The target is a CULT domain-containing protein from Desulfosarcina.

Target sequence: MHGQTMMNPVPKPVGQLNLPPSLPNCFLLLRPHSRPQKRRDGDPHTSPDDETATRPDEAVVCRQCLHPITSVVEQRVINSAHVHTFANPSGILFEIACYRNASGCGYIGPTSAEFTWFPGFVWRIAVCTNCLIHLGWRFIAVDGNFFHGLITSRLIFPKI

Starting minibinder sequence: QPEENYSPALRKFLRWVREQHRKFEAAKSAGLLSEAEVRKYESQLRNLDQLVVEFKGQRDPNQ

Co-folded model of the target and the binder:
Amino acid sequence: MHGQTMMNPVPKPVGQLNLPPSLPNCFLLLRPHSRPQKRRDGDPHTSPDDETATRPDEAVVCRQCLHPITSVVEQRVINSAHVHTFANPSGILFEIACYRNASGCGYIGPTSAEFTWFPGFVWRIAVCTNCLIHLGWRFIAVDGNFFHGLITSRLIFPKI
Amino acid sequence: QPEENYSPALRKFLRWVREQHRKFEAAKSAGLLSEAEVRKYESQLRNLDQLVVEFKGQRDPNQ
């Protein structure tokens, strides 16, 4: 009975689901101590000509706040297509593009398999880490394989 | 529509969003937030509220 009836809201996610460890706290009250940051100028020696930075002509950014979300090199084909259009149960259509990594996303809410558009994958809501607008979902299979389905109308894509 | 059409996971998400609103209001009332933080959190909460609207549409198939 222990744990079962007090079930975890999410079936114990595999430990990698919290990639951005502070993201459940990207909000909040979380700021019990926040201090703005940014004194890491040592890090910015990584200029855009560095391999560690996504080049601006490759960046896919949040349409609301311009935060970098992912890049064109992360594009993936899932189920024979890079772009899919699905309806949620209320008939709202989402056009999503599939990406492997999306470092600008954070994840909120529980992991769920309900109404998943990709059989074999559970999903978690993906939001912009800067403004929290809903950008899509991270889909994760039981073997840990994952990708992001990102709502194309909520992103700005690079030219070409 | 009563929330009985919502899964336990969706109900827990909705409760979590409500808790974020309560935490924000408490911190704001206690003077713990700068004006910039208040504006940032208000914007984030508006985005969460919109997400709730989208999720309720996703969970209420009897439209």

All structures and binding effects described here are computed predictions, and none is an experimental measurement.

What happens if the binder's second helix takes Q to D at position 58?

Prediction: Binding is expected to stay about the same. Q58 rests against target loop residue P89, whereas the shorter, charged aspartate finds no lasting partner and the binder shifts. That contact appears dispensable. The starting design remains the parent, meaning the best design so far, on which each step is built.

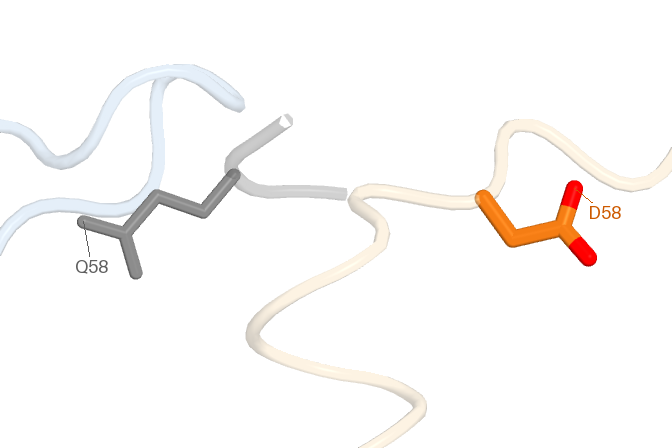
Q to D at position 58, with the old binder laid onto the new pose: the old side chain is gray, the new one orange, and target residues, blue when present, are too distant to draw. These views use one predicted model apiece and draw its polar contacts as dashes; the text counts only contacts that most of the models share.

How does the design respond to K to L at position 12, in its first helix?

Prediction: Predicted affinity hardly moves, so the parent stays. The binder repositions, but neither lysine nor leucine holds a contact with the target. A hydrophobic side chain probably offers little without a surface to cover.

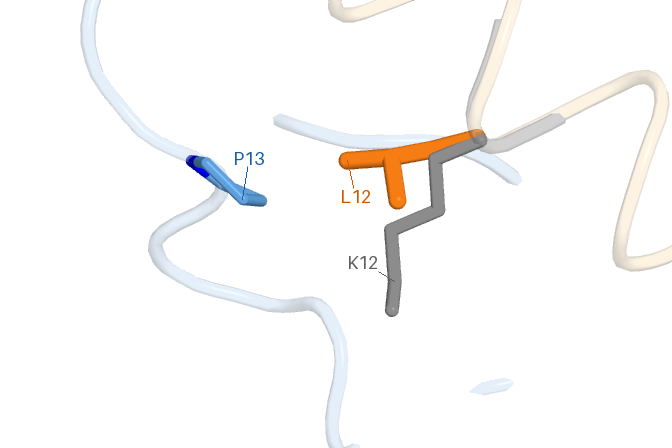
K to L at position 12 and target P13, with the old binder laid onto the new pose.

What does Q to L at position 44, in the second helix, do?

Prediction: The predicted effect is neutral, and the change is not kept. Leucine preserves glutamine's packing against target C131 and L132 but cannot make its hydrogen bond to the N130 backbone. New contacts in the shifted pose may compensate: binder L51, E54 and Q58 now lean on target V127, H134 and W137, respectively.

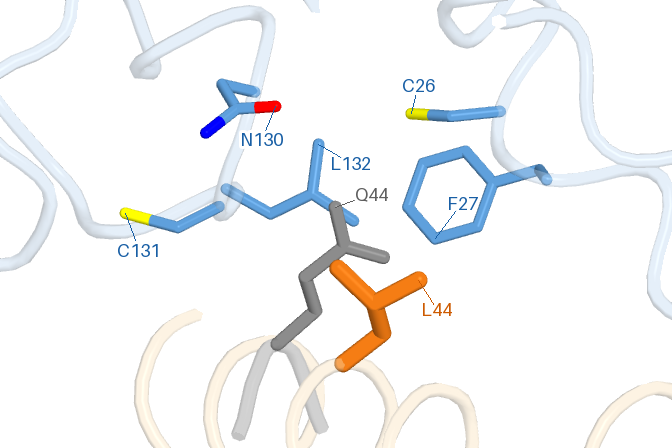
Q to L at position 44, beside target C26, F27 and N130 to L132.

What if one step combines K to I at position 12 with L to H at position 45?

Prediction: The pair is predicted to bind much like the parent, which stays. Isoleucine reaches target N18 and L19 where lysine had no regular partner, while position 45, in the second helix, remains unengaged. As the binder moves, its Y41 gains target L30 and its Q20 loses target F27, so gains and losses may cancel.

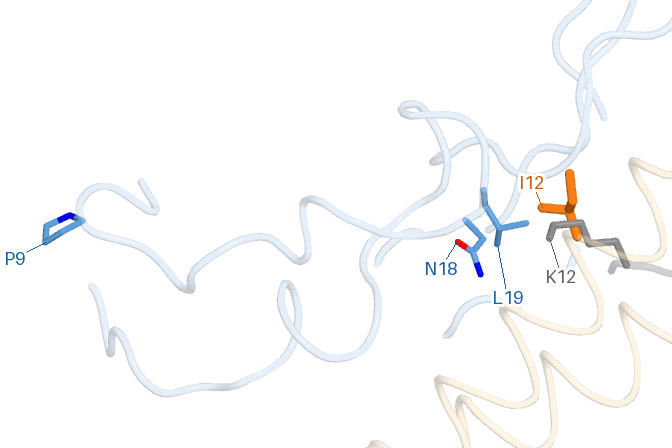
K to I at position 12, with target P9, N18 and L19.

How does K to H at position 23, in the first helix, fare?

Prediction: Predicted affinity is essentially unchanged, and lysine stays. It only grazes target L29, and histidine makes no persistent contact in the adjusted pose, so there seems little to lose.

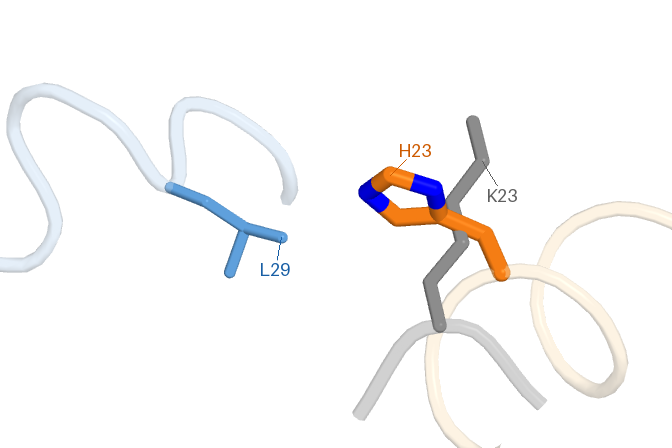
K to H at position 23, near target L29.

What follows from E to S at position 54, in the second helix?

Prediction: This variant is expected to be a weaker binder and is set aside. Glutamate hydrogen-bonds to target H134 and forms a salt bridge with R154. Serine is short and uncharged, so it probably cannot replace that pairing, although the variant's placement is too uncertain to read its contacts.

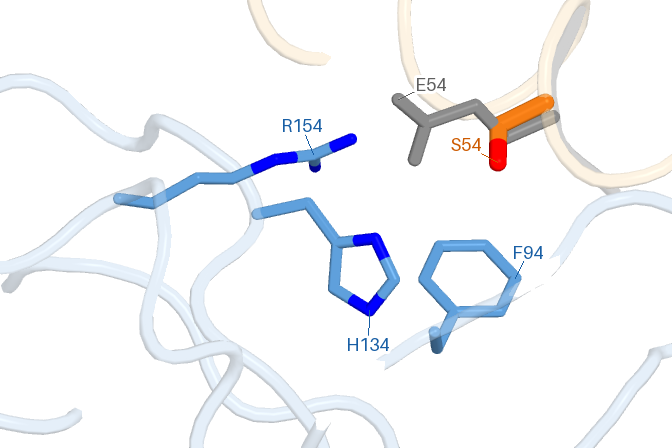
E to S at position 54, laid onto the parent's pose, with target F94, H134 and R154.

What about A to V at position 9 together with N to W at position 47?

Prediction: Predicted affinity falls, and neither change is kept. In the parent, first-helix A9 touches target P110, while second-helix N47 hydrogen-bonds to the backbone of target C131 and lies against L132 and I133. Larger side chains might crowd either loop, but no reliable pose emerges, and neither change can be blamed alone.

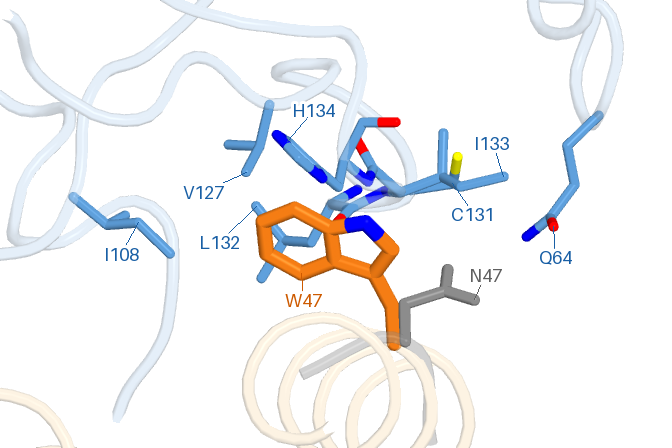
N to W at position 47, laid onto the parent's pose, with target Q64, I108, V127 and C131 to H134.

Where does G to S at position 57, in the second helix, leave the design?

Prediction: It is expected to bind about as well as before, and the parent stands. Glycine brushes target P89 and S90, while serine settles on nothing. The binder moves and its A9 leaves target P110, at no evident cost.

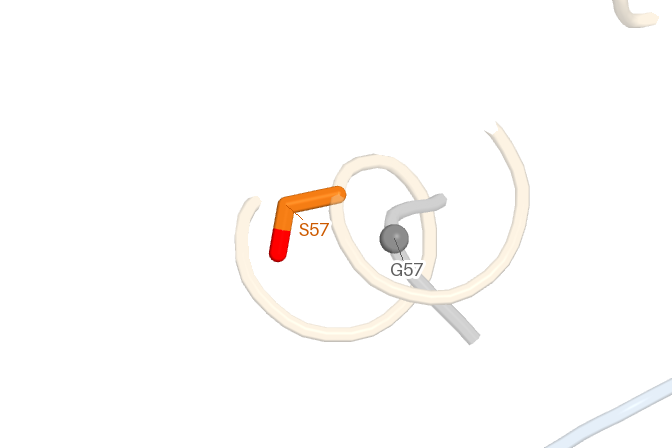
G to S at position 57, with the old binder laid onto the new pose and no target residue near enough to draw.

And what of its neighbor, K to S at position 56?

Prediction: The predicted effect is negligible, so lysine is retained. It has no regular target partner, and serine only skims target S90. Binder A9 and Q20 slip away from target P110 and F27, suggesting that these contacts matter little here.

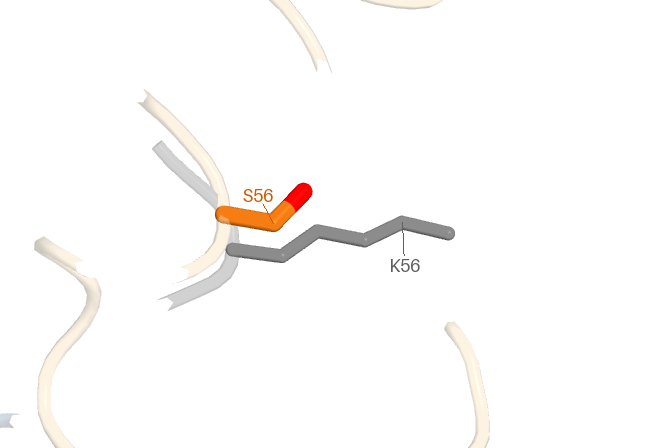
K to S at position 56, with no target residue within drawing range.

What comes of pairing Q to W at position 44 with N to A at position 47?

Prediction: The design is predicted to bind worse and is dropped. The parent's two amides hydrogen-bond to the target backbone at N130 and C131, and alanine's side chain cannot make such a bond. The variant cannot be placed with confidence. Both steps that replace N47 lose ground, which hints that it matters, though neither isolates it.

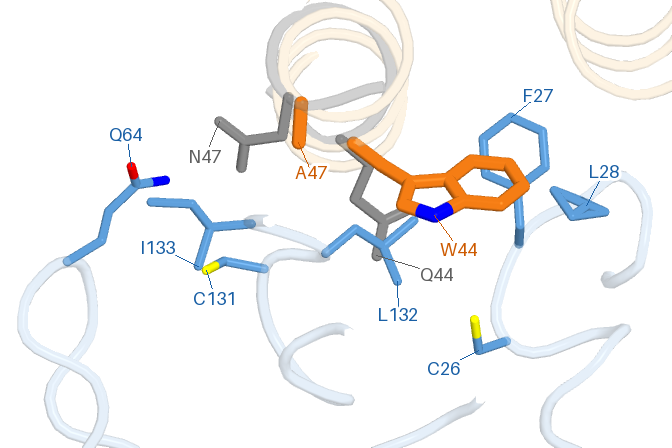
Q to W at position 44 and N to A at position 47, laid onto the parent's pose, with target C26 to L28, Q64 and C131 to I133.

How do K to R at position 12 and L to I at position 45 work together?

Prediction: Predicted affinity holds level, and the parent is unchanged. Arginine, like lysine, keeps no hold on the target. Isoleucine meets target L29 in the shifted pose, a contact that leucine lacks but that brings no apparent advantage.

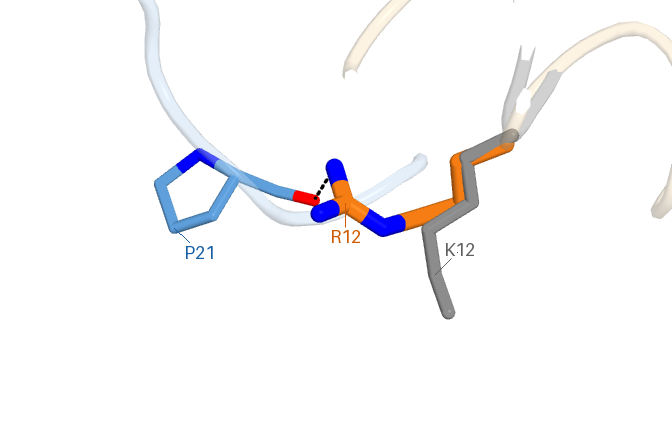
K to R at position 12 and target P21, with the old binder laid onto the new pose.

What is the effect of Q to E at position 58?

Prediction: The variant is expected to be a comparable binder and is not adopted. As the pose adjusts, the similarly sized glutamate trades target P89 for neighboring N88. With aspartate also neutral, negative charge here seems tolerated but unrewarded.

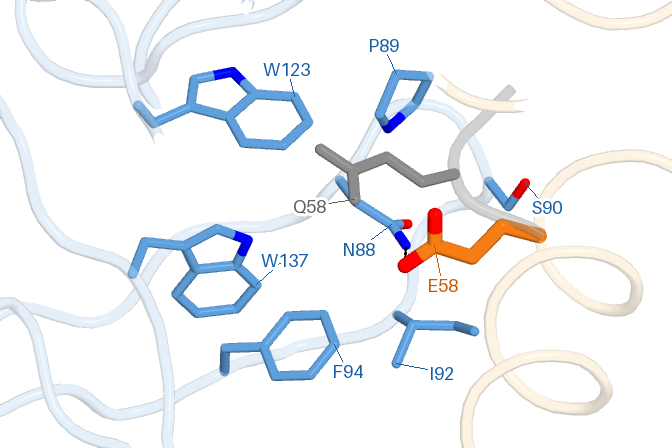
Q to E at position 58, with target N88 to S90, I92, F94, W123 and W137.

What happens with R to Y at position 59, late in the second helix?

Prediction: Predicted affinity rises, and this variant becomes the parent. Arginine lies against target E114, whereas tyrosine shows no consistent target contact in this model. The contacts therefore do not explain the gain.

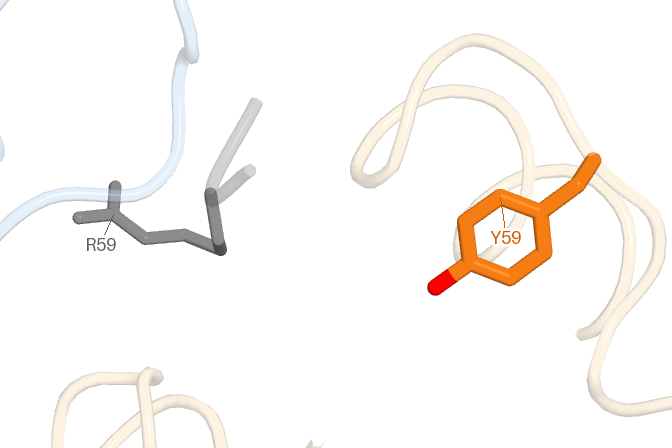
R to Y at position 59, with the old binder laid onto the new pose and no target residue close enough to show.

How does this parent take F to L at position 13 plus Y to A at position 41?

Prediction: It is expected to be a much stronger binder, and both changes carry forward. In the first helix, phenylalanine touches target I108, while leucine reaches both I108 and I125, hydrophobic strand residues. In the second, alanine touches target L29, giving up tyrosine's packing on F27 and L28 and its hydrogen bond to the L28 backbone.

Binder S7 and K40 also gain hydrogen bonds to target E114 and N130. Smaller side chains may let the helices seat more comfortably, but the credit belongs to the pair.

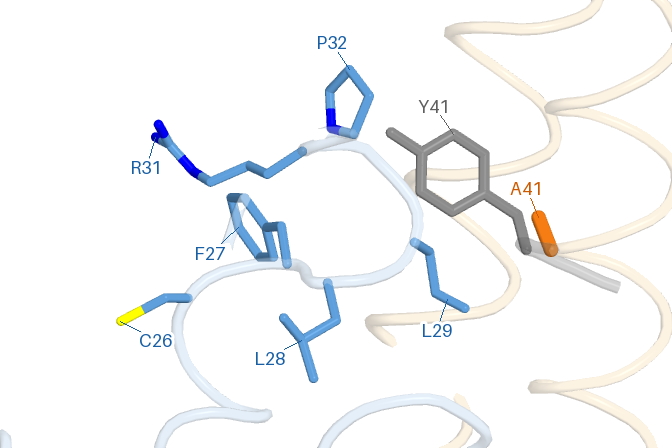
Y to A at position 41, with target C26 to L29, R31 and P32.

What does S to R at position 7, in a binder loop, bring?

Prediction: The predicted effect is negative, so serine stays. Its hydrogen bond to target E114 gives way to a salt bridge, and the binder shifts. An attractive charge pair may not repay the cost of accommodating a long, flexible side chain.

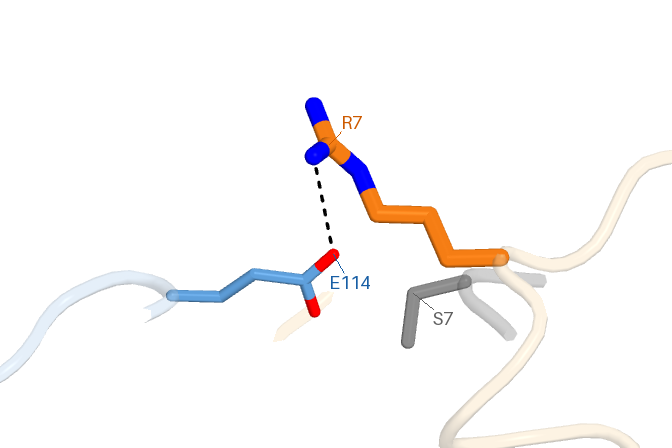
S to R at position 7, beside target E114.

What if A to Y at position 9 accompanies Q to W at position 44?

Prediction: Binding is predicted to be about equal, and the parent stays. Alanine only brushes the target, but tyrosine hydrogen-bonds to the target's P110 backbone and contacts P110, S112, W123 and I125. Tryptophan preserves glutamine's contacts, including the backbone bond, and adds target L29 and L30. Meanwhile binder S7 loses its bond to target E114 and binder N47 leaves target L132, perhaps offsetting the additions.

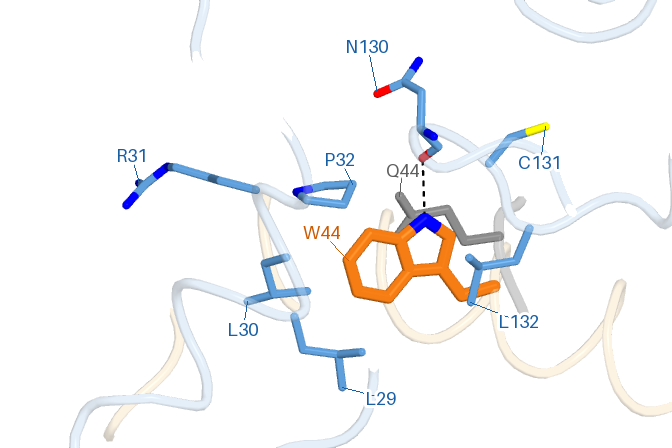
Q to W at position 44, with target L29 to P32 and N130 to L132.

How does E to W at position 54 turn out?

Prediction: Predicted affinity falls, and glutamate is retained. Tryptophan lies against target I92 and F94 but forfeits the bonds to H134 and R154. Binder A9 gains a contact as the pose moves, while S7, K12 and L13 lose contacts. Since serine also fares worse, this site appears to favor glutamate's charge and reach.

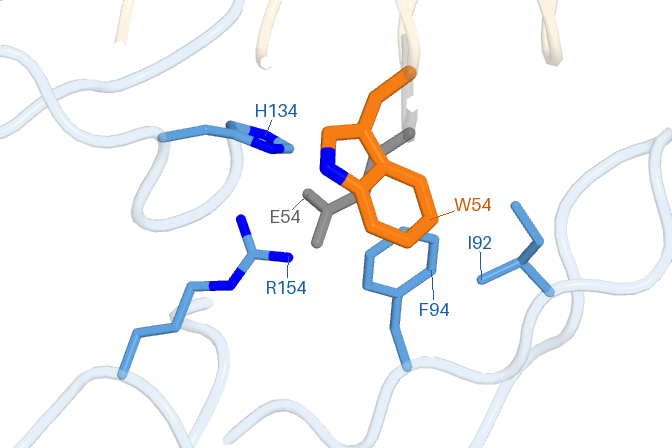
E to W at position 54, with target I92, F94, H134 and R154.

What should we expect from F to W at position 55, in the second helix?

Prediction: The variant is predicted to bind worse and is not kept. Both rings rest on target W123 and I125, but with tryptophan the binder shifts and its E54 loses the hydrogen bond to target H134. The larger ring may disturb its neighbor's alignment.

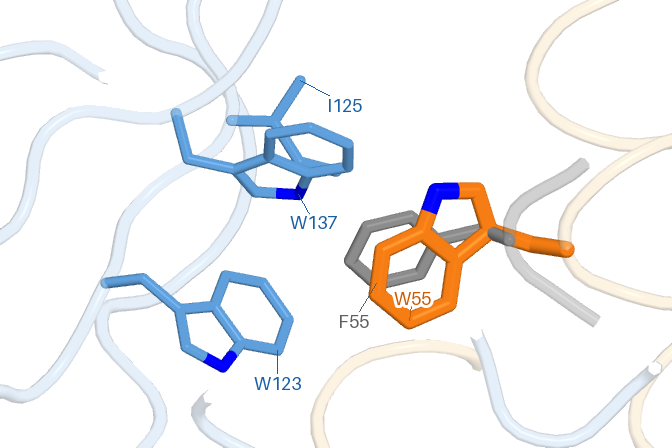
F to W at position 55, with target W123, I125 and W137.

What results from L to A at position 51, in the same helix?

Prediction: The predicted effect is positive, and the change is kept. Leucine contacts target I108, I125 and H134, whereas alanine merely grazes H134. The binder resettles, bringing its A9, L13 and E54 against target P110, G109 and F94, while its S7, L13 and N47 lose target E114, I125 and L132, respectively. Less bulk may improve the overall fit, though these exchanges do not establish why.

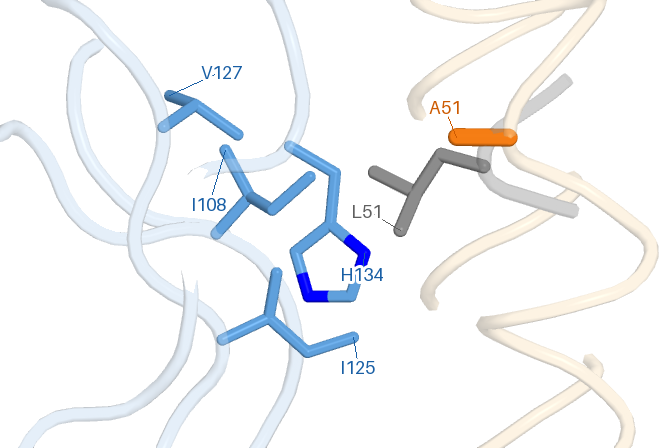
L to A at position 51, with target I108, I125, V127 and H134.

This is the best design overall, and it is predicted to bind far better than the start. It carries F to L at position 13, Y to A at position 41, L to A at position 51 and R to Y at position 59.

Final sequence: QPEENYSPALRKLLRWVREQHRKFEAAKSAGLLSEAEVRKAESQLRNLDQAVVEFKGQYDPNQ

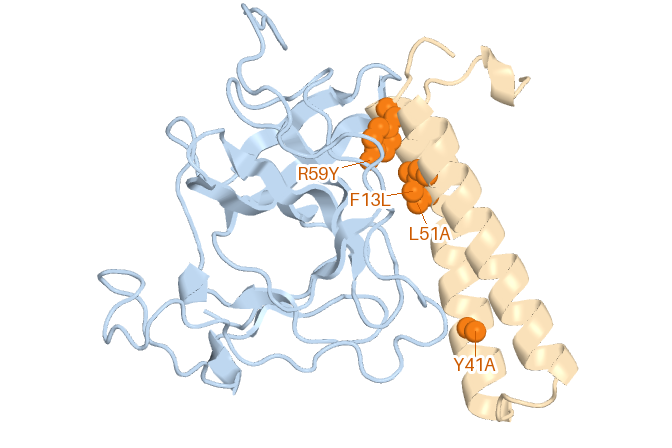
The final complex, with the target pale blue, the binder pale orange and side chains that differ from the start as orange spheres.

The predictions favor a binder that covers the target's hydrophobic strands. In the final model, binder L13, W16 and F55 meet target I108, and F55 also reaches I125 and H134. Binder Y59, unengaged when introduced, now lies against target G109, P110, S112, W123 and I125 and hydrogen-bonds to the P110 backbone. Binder F24, L33 and A41 gather around target loop residue F27.

Along the target's loops, the predictions favor polar partners: glutamate at binder position 54 for H134 and R154, and probably asparagine at 47 for Q64 and the C131 backbone. Binder K40 and Q44 bond to target N130, although position 44 also tolerates leucine.

Size matters too, with the models preferring alanine at 51, phenylalanine at 55, tyrosine at 59, and leucine at 13 paired with alanine at 41. They argue against serine or tryptophan at 54, tryptophan at 55, arginine at 7 and, less certainly, replacing N47.